The target was large ribosomal subunit protein uL29 from an Elusimicrobiota bacterium. Its binding site ran across a helical surface, where aromatic side chains lay among charged and polar ones, and onto the C-terminal tail.

Target sequence: MKKQELKNMTEQELSLNLEESQKTLFGYEIRHRTSPLKNPMEIRTLRRHIARIKTIFKERFNRKDQHGKI

Starting antibody Fv: VH: QVQLVQSGGEVKKPGASVKVSCKASGYTSTNLGMSWVRQAPGQGLEWMGWILEVLDLKKYAQKVQGRVSMTIDTHTSTANMELRSLRSDDTAVYYCAKEPEDSRELLSNWDLDVWGQGTTVTVSS VL: DVVMTQSPLSLPVTLGQPASISCRSSQSLLDSNGNNLLSWFQQRPGQSPRRLIYKGSNRSSGVPDRFSGSGSGTDFTLKISRVEAEDVGVYYCMQIVTARATFGGGTKVEIK

In silico complex, binder last:
Amino acid sequence: MKKQELKNMTEQELSLNLEESQKTLFGYEIRHRTSPLKNPMEIRTLRRHIARIKTIFKERFNRKDQHGKI
Amino acid sequence: QVQLVQSGGEVKKPGASVKVSCKASGYTSTNLGMSWVRQAPGQGLEWMGWILEVLDLKKYAQKVQGRVSMTIDTHTSTANMELRSLRSDDTAVYYCAKEPEDSRELLSNWDLDVWGQGTTVTVSS
Amino acid sequence: DVVMTQSPLSLPVTLGQPASISCRSSQSLLDSNGNNLLSWFQQRPGQSPRRLIYKGSNRSSGVPDRFSGSGSGTDFTLKISRVEAEDVGVYYCMQIVTARATFGGGTKVEIK
């Protein structure tokens, strides 16, 4: 998913996506341990996606904190 | 139903540190957040800070900034608050509190619906 | 930090009569969605606090309808329509509009 599309999501949409992505990543990590994935880039891509969501949350928090509202 | 059970009371000398634990039960979300509030004897409620582990976000009250650390062990659903360099005016009942999970509003739902039973910390010379 | 000022500090009331507690903030508590991020708590003697009202006027689950919250922006009121013996305690307002929450100083409700 493109970074710009994530930036337009609501907190509710981002939170749901984060939760689903973390569950999927956990499943990949267990499966990869016992049966290596045919495309290990899927794990890297998912980790990057999770990091982007967290960065967007932190950016939104910092803007609200700077303006005295959360 | 979410319940918050805190660690037992402690007696400390000035300059020491204290760690108060708060275990959340009946909670199934991985996005655990926790707030801490204290109350000195005969005084009002004083907000100390909050932590949201999933985002590595935390905010502390100015009065305790630099002396307090808040963490959450998501594996055990246990929040910890550590207060260092204790002074006699840190004597208080320490509460953990949280809003029941609404993981969809991670940045805007820091109210305090569920409260722990309180942990008495006494700092005496 | 947002300063929360409660009045009165002590409120003796007669059973069955109404009670009113005021809370004023040093800045608006409205968020961008039009919600007043103001809560009211009750602390009975020897107990942990209990939330009564959130977002200015919404009662928490299990809170009797004799408790109501009103006001907007900087001026808020908690009303008890008919005080009962179990309503004795200290009441606090709290804002969460800023990253650092702050409590009011408390209002002690007593039966006379």

All structures and binding effects described here were inferred by computation, not observed. Numbering runs sequentially along each chain; HC and LC mark the antibody's heavy and light chains, and unmarked residues belong to the target.

In the starting model, HC Trp50, Leu55, Leu57, Leu106 and Leu107 together covered Phe57 and Phe61, HC Lys59 formed a salt bridge with Asp65, and the LC held the tail. Each candidate was built from and compared with the template, the best design up to that point.

## Candidate 1: HC 30

Changing HC threonine 30 to leucine left the modelled interaction about the same. In CDR-H1, the threonine had grazed Gln22, and leucine only brushed Gln22 and Lys23, probably burying too little surface to matter. The change was not kept.

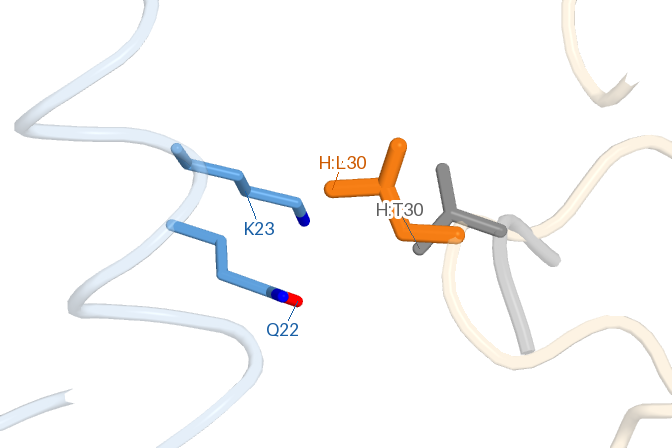
HC threonine 30 to leucine beside Gln22 and Lys23, with the old side chain gray, the new one orange and target residues blue. Here and below, any dashes link polar atoms that lie close in one sampled model; the text goes by what most predictions agree on, which may be fewer bonds.

## Candidate 2: HC 107

HC leucine 107 to isoleucine was expected to enhance affinity, and this design became the template. Like leucine, isoleucine lay against Phe57, Arg60 and Phe61 and made a backbone hydrogen bond to Glu11. Its CDR-H3 neighbour HC Ser108 gained hydrogen bonds to Glu11, although backbone bonds to Gln12 and Ile70 were lost elsewhere. Branching nearer the backbone may have settled the loop while preserving hydrophobic contact.

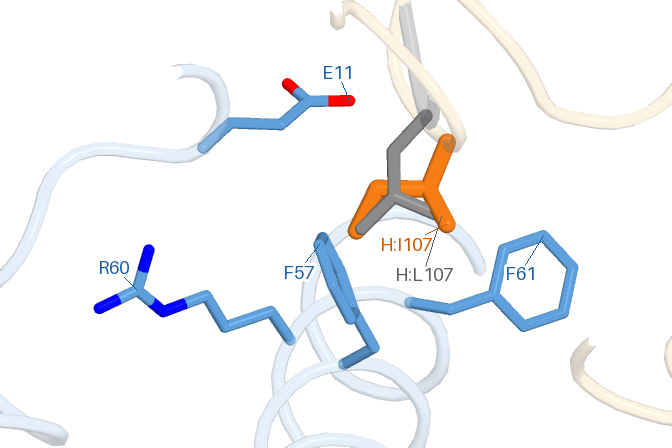
HC leucine 107 to isoleucine with Glu11, Phe57, Arg60 and Phe61.

## Candidate 3: HC 30, 57 and 108

With HC threonine 30 to serine, HC leucine 57 to glutamate and HC serine 108 to threonine, the modelled interaction got far weaker. No reliable binding arrangement emerged. HC Leu57 had rested on Phe61, where a charge would be costly to bury, and HC Ser108 had bonded to Glu11. Either change might have been responsible, but none was tested alone.

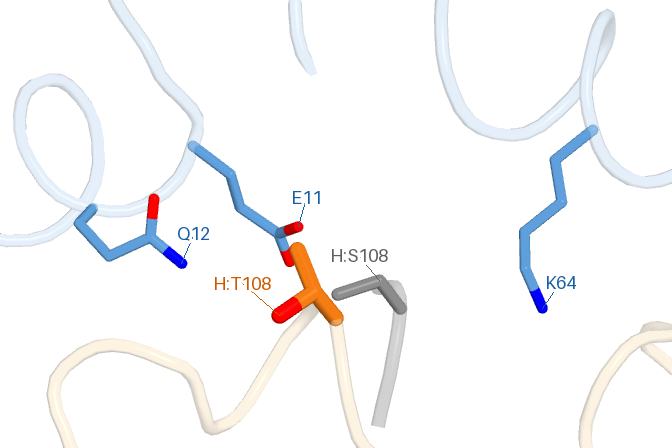
HC serine 108 to threonine near Glu11, Gln12 and Lys64, overlaid on the template's pose.

## Candidate 4: HC 57 and 107

HC leucine 57 to tryptophan, paired with HC isoleucine 107 to alanine, was expected to reduce affinity greatly. The antibody could not be placed with confidence. Both original residues had contacted Phe61, so tryptophan may have crowded that ring, or alanine may have left it and Phe57 poorly covered.

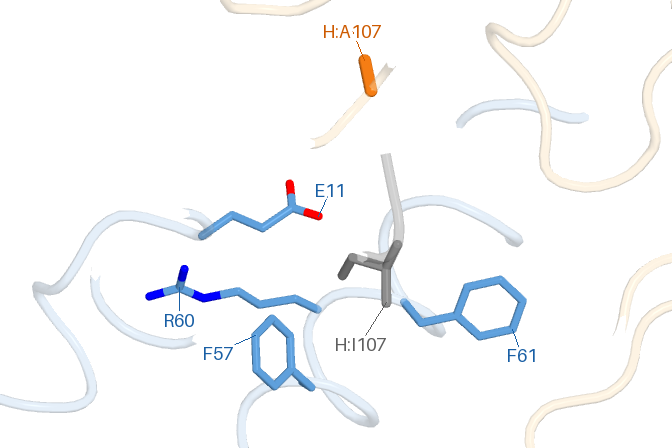
HC isoleucine 107 to alanine, superimposed on the template's pose, with Glu11, Phe57, Arg60 and Phe61.

## Candidate 5: HC 106

After HC leucine 106 to isoleucine, predicted affinity held steady. Both isomers sat against Phe57 and made a backbone hydrogen bond to Glu11, suggesting that this CDR-H3 position was less sensitive to branching than HC 107. Leucine stayed.

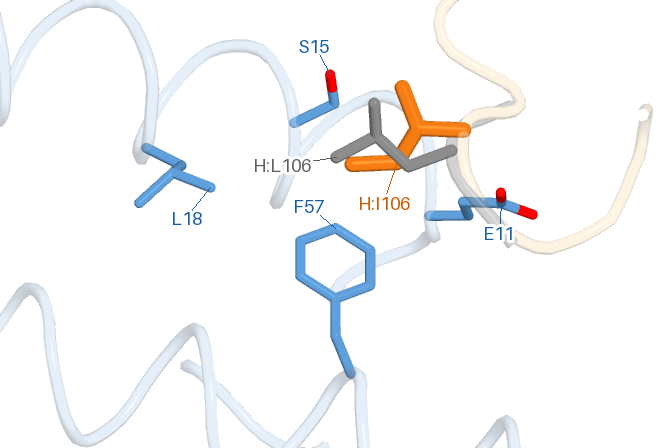
HC leucine 106 to isoleucine with Glu11, Ser15, Leu18 and Phe57.

## Candidate 6: HC 110

Changing HC tryptophan 110 to methionine had little effect on the modelled interaction. Neither side chain touched the target consistently, which may explain why this CDR-H3 ring was dispensable. The template was retained.

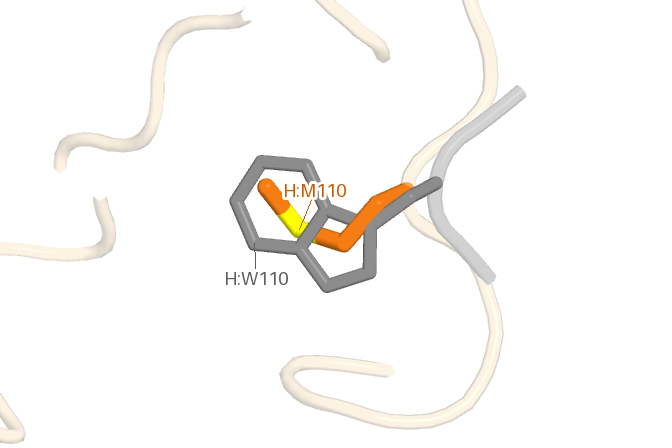
HC tryptophan 110 to methionine, with no target residue close enough to draw.

## Candidate 7: HC 107 and LC 98

The modelled interaction got much weaker with HC isoleucine 107 to methionine and LC threonine 98 to serine. No dependable pose was found. The isoleucine had fitted against Phe57, Arg60 and Phe61, while the threonine in CDR-L3 had met Gly68. Flexible methionine may have replaced a compact, branched side chain poorly, though the pair did not isolate that effect.

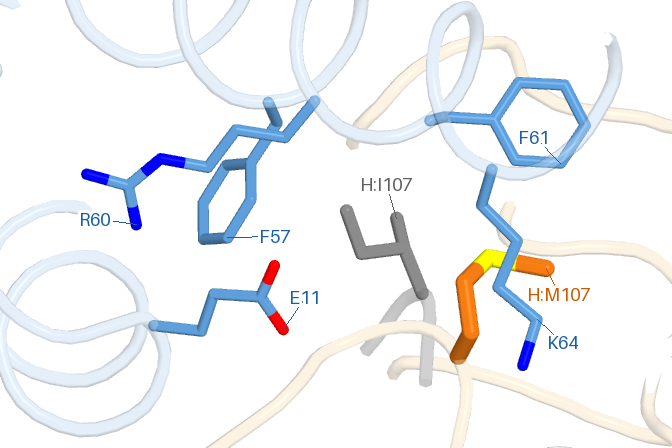
HC isoleucine 107 to methionine with Glu11, Phe57, Arg60, Phe61 and Lys64.

## Candidate 8: HC 55 and LC 27

Combining HC leucine 55 to glutamate with LC glutamine 27 to leucine was expected to reduce affinity sharply. The pose became uncertain. HC Leu55 in CDR-H2 had lain against Lys54 and Phe57, whereas LC Gln27 had only skimmed Gly68. A carboxylate beside the aromatic ring was the likelier problem, despite the nearby lysine.

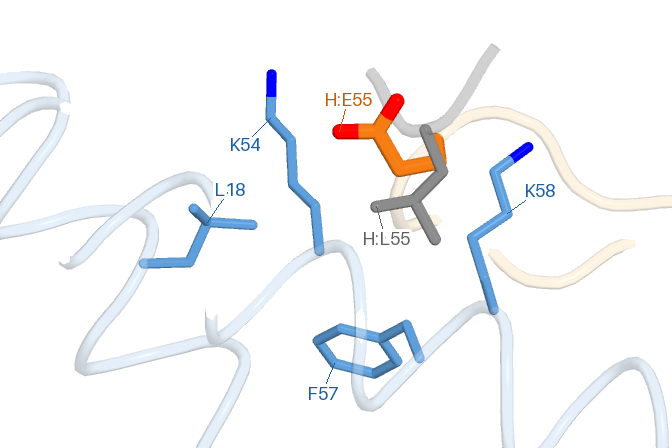
HC leucine 55 to glutamate with Leu18, Lys54, Phe57 and Lys58.

## Candidate 9: LC 99

LC alanine 99 to valine left expected affinity essentially unchanged. Valine kept alanine's contacts with Phe61 and Asp65 and reached Lys64, while HC Trp110 met Phe61. There seemed to be room for a larger group, but no benefit, and alanine remained.

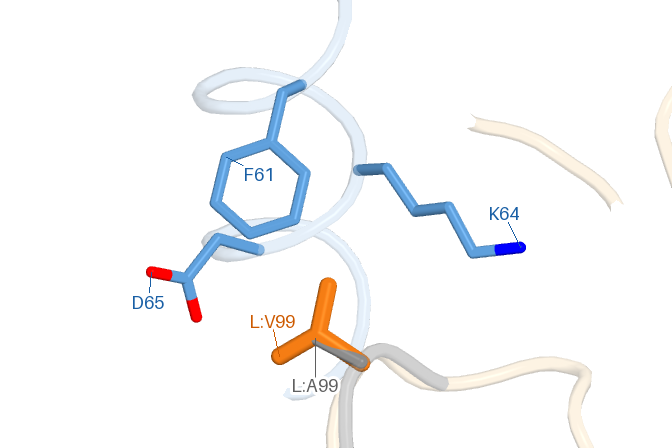
LC alanine 99 to valine with Phe61, Lys64 and Asp65.

## Candidate 10: LC 100

With LC arginine 100 to proline, the modelled interaction was comparable to the template's. Neither CDR-L3 residue made lasting target contact. Elsewhere, HC Asn31 bonded to Gln22 and HC Trp110 met Ile70, but LC Ala99 left Phe61, so gains and losses may have cancelled. Proline was not adopted.

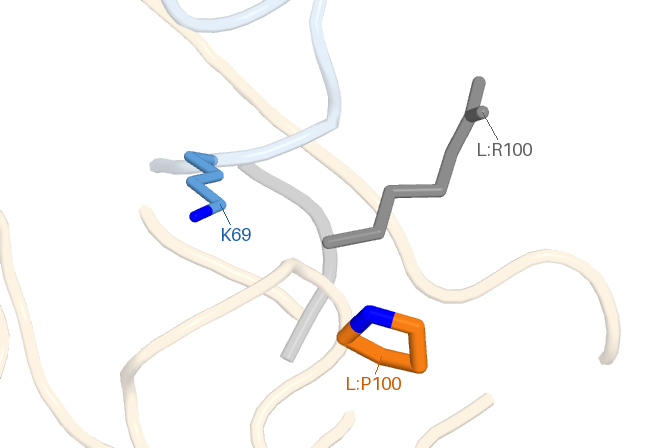
LC arginine 100 to proline near Lys69.

## Candidate 11: LC 27 and 98

LC glutamine 27 to phenylalanine and LC threonine 98 to serine together made no clear difference to predicted affinity and were set aside. The ring brushed His67 instead of Gly68, serine loosened the contact with Gly68, and HC Trp110 reached Phe61 and Lys64. Tolerance of serine here pointed toward HC Met107 as the problem in candidate 7.

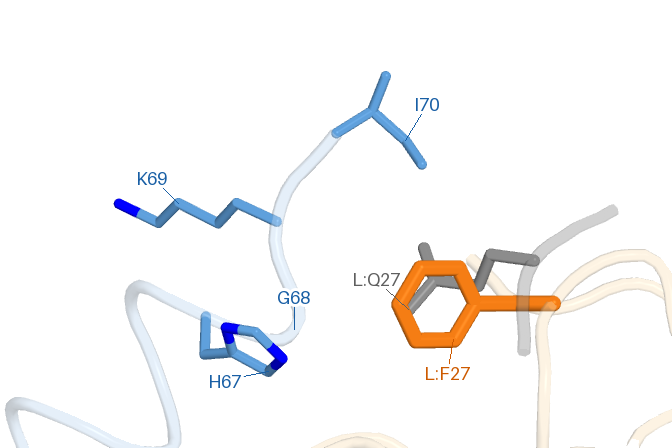
LC glutamine 27 to phenylalanine with His67, Gly68, Lys69 and Ile70.

## Candidate 12: HC 58 and 102, LC 96

The modelled interaction got stronger with HC lysine 58 to glutamine, HC aspartate 102 to glutamate and LC isoleucine 96 to tyrosine. All three entered the template. None of the new residues contacted the target steadily, and LC 96 lost its faint touch on Lys64. HC Leu55 gained a backbone hydrogen bond to the target's Lys58, hinting at an indirect effect, but the contacts did not reveal which change helped.

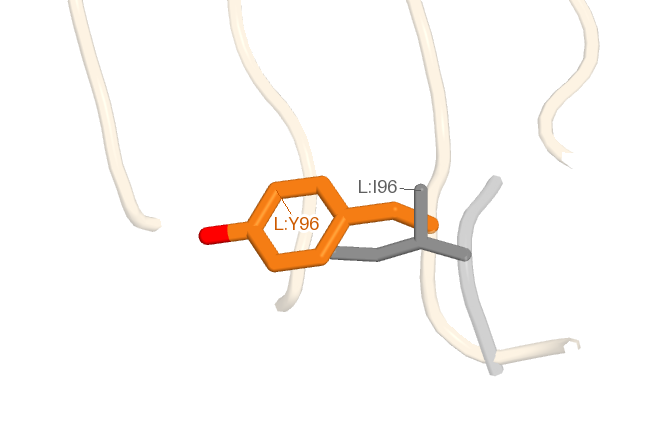
LC isoleucine 96 to tyrosine, with no target residue within drawing range.

## Candidate 13: HC 30, 55 and 108

HC threonine 30 to serine, HC leucine 55 to tyrosine and HC serine 108 to arginine made the modelled interaction far weaker. HC Ser30 merely grazed Glu19 and Gln22. Tyrosine kept Phe57 but traded Lys54 and Lys58 for Ser15 and Leu18. Arginine lost serine's hydrogen bonds to Glu11, and HC Ile107 slipped off Phe57. The larger side chains may have shifted the antibody, with new contacts failing to repay those lost.

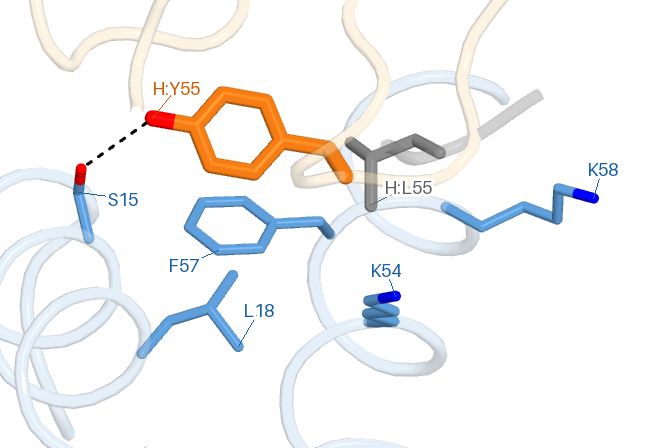
HC leucine 55 to tyrosine with Ser15, Leu18, Lys54, Phe57 and Lys58.

## Candidate 14: HC 30 and LC 27

HC threonine 30 to arginine with LC glutamine 27 to leucine was expected to enhance affinity, and both were carried forward. Arginine reached Phe26, where threonine had made no steady contact; its length and flat, charged tip can suit an aromatic face. In CDR-L1, leucine turned a glancing contact with Lys69 into a close one, and LC Ser28 gained a backbone hydrogen bond there. Either change could have contributed, and the result cast further suspicion on HC Glu55 in candidate 8.

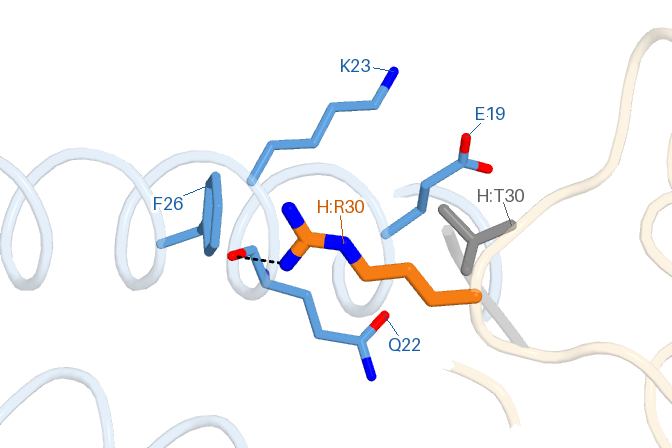
HC threonine 30 to arginine with Glu19, Gln22, Lys23 and Phe26.

## Candidate 15: HC 31 and LC 30

With HC asparagine 31 to arginine and LC leucine 30 to aspartate, the modelled interaction got weaker. Arginine exchanged the hydrogen bond to Gln22 for one to Ser15 and a salt bridge with Glu19, while HC Leu55 lost its packing against Lys58. Aspartate preserved the backbone bond to Lys69. The new salt bridge may have added little, since HC Arg104 already engaged Glu19 in the template.

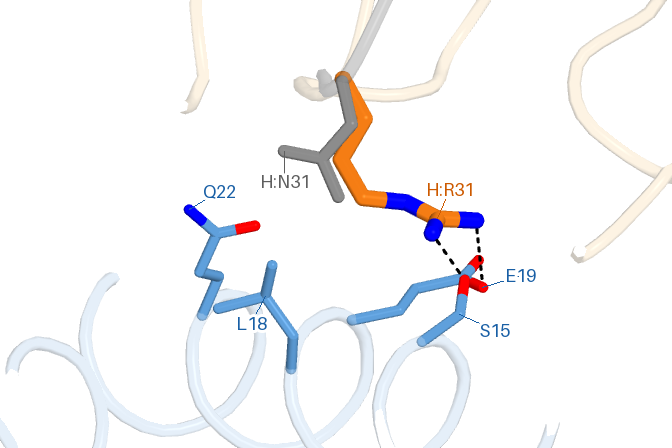
HC asparagine 31 to arginine with Ser15, Leu18, Glu19 and Gln22.

## Candidate 16: HC 104

Changing HC arginine 104 to tyrosine was expected to reduce affinity. In CDR-H3, arginine had rested along Gln12 and Ser15 and paired with Glu19. Tyrosine contacted Gln12 and Leu16 and made a backbone hydrogen bond to Ser15, but could not form the salt bridge, which probably explained the loss.

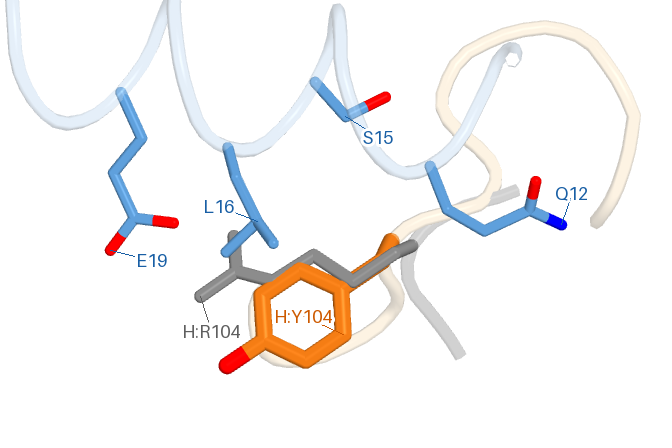
HC arginine 104 to tyrosine with Gln12, Ser15, Leu16 and Glu19.

## Candidate 17: HC 31 and LC 97

HC asparagine 31 to aspartate plus LC valine 97 to isoleucine weakened the modelled interaction. Isoleucine matched valine's contact with Lys69 and backbone bond to Ile70. Aspartate lost the bond to Gln22, and HC Arg30 came off Phe26. Both replacements of HC Asn31 thus gave up Gln22, suggesting that the neutral amide mattered, although neither was tested alone.

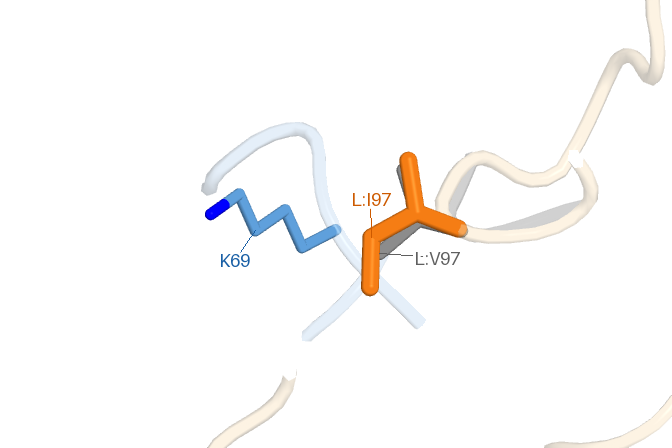
LC valine 97 to isoleucine beside Lys69.

## What the predictions favored

Candidate 14 was the best design overall, with far stronger predicted binding than the start and a moderately confident interface. It carried HC Arg30, Gln58, Glu102 and Ile107, and LC Leu27 and Tyr96.

Final sequence: VH: QVQLVQSGGEVKKPGASVKVSCKASGYTSRNLGMSWVRQAPGQGLEWMGWILEVLDLQKYAQKVQGRVSMTIDTHTSTANMELRSLRSDDTAVYYCAKEPEESRELISNWDLDVWGQGTTVTVSS VL: DVVMTQSPLSLPVTLGQPASISCRSSLSLLDSNGNNLLSWFQQRPGQSPRRLIYKGSNRSSGVPDRFSGSGSGTDFTLKISRVEAEDVGVYYCMQYVTARATFGGGTKVEIK

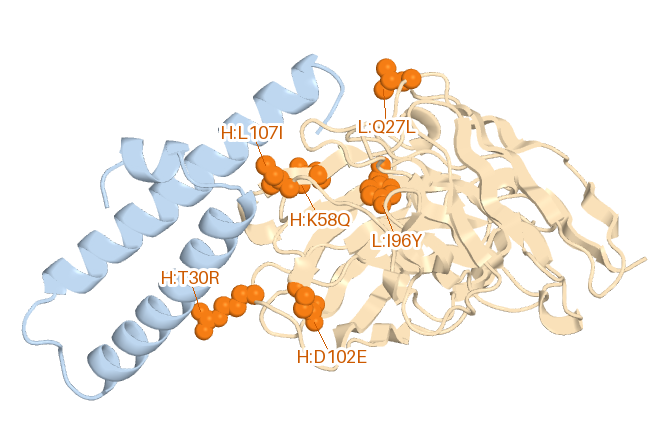
The final complex, with the target pale blue, the antibody pale orange and side chains differing from the start as orange spheres.

The predictions favored hydrophobic cover for Phe57 and Phe61: isoleucine at HC 107, leucine at HC 55 and 57, and either isomer at HC 106, alongside HC Trp50 and a small residue at LC 99. Around this centre, they favored matched polar partners, with HC Ser108 for Glu11, HC Arg104 for Glu19 and HC Asn31 for Gln22; the salt bridge from HC Lys59 to Asp65 was retained but never tested. At the edges, the preferred design set a long arginine at HC 30 against Phe26 and leucine at LC 27 against Lys69, while LC Ser28, Leu30 and Val97 held the tail through backbone hydrogen bonds.

The predictions argued against removing the charge at HC 104. More tentatively, because these changes came in combinations, they disfavored acidic or bulky aromatic residues at HC 55 and 57, alanine or methionine at HC 107, and replacing HC Asn31 or Ser108.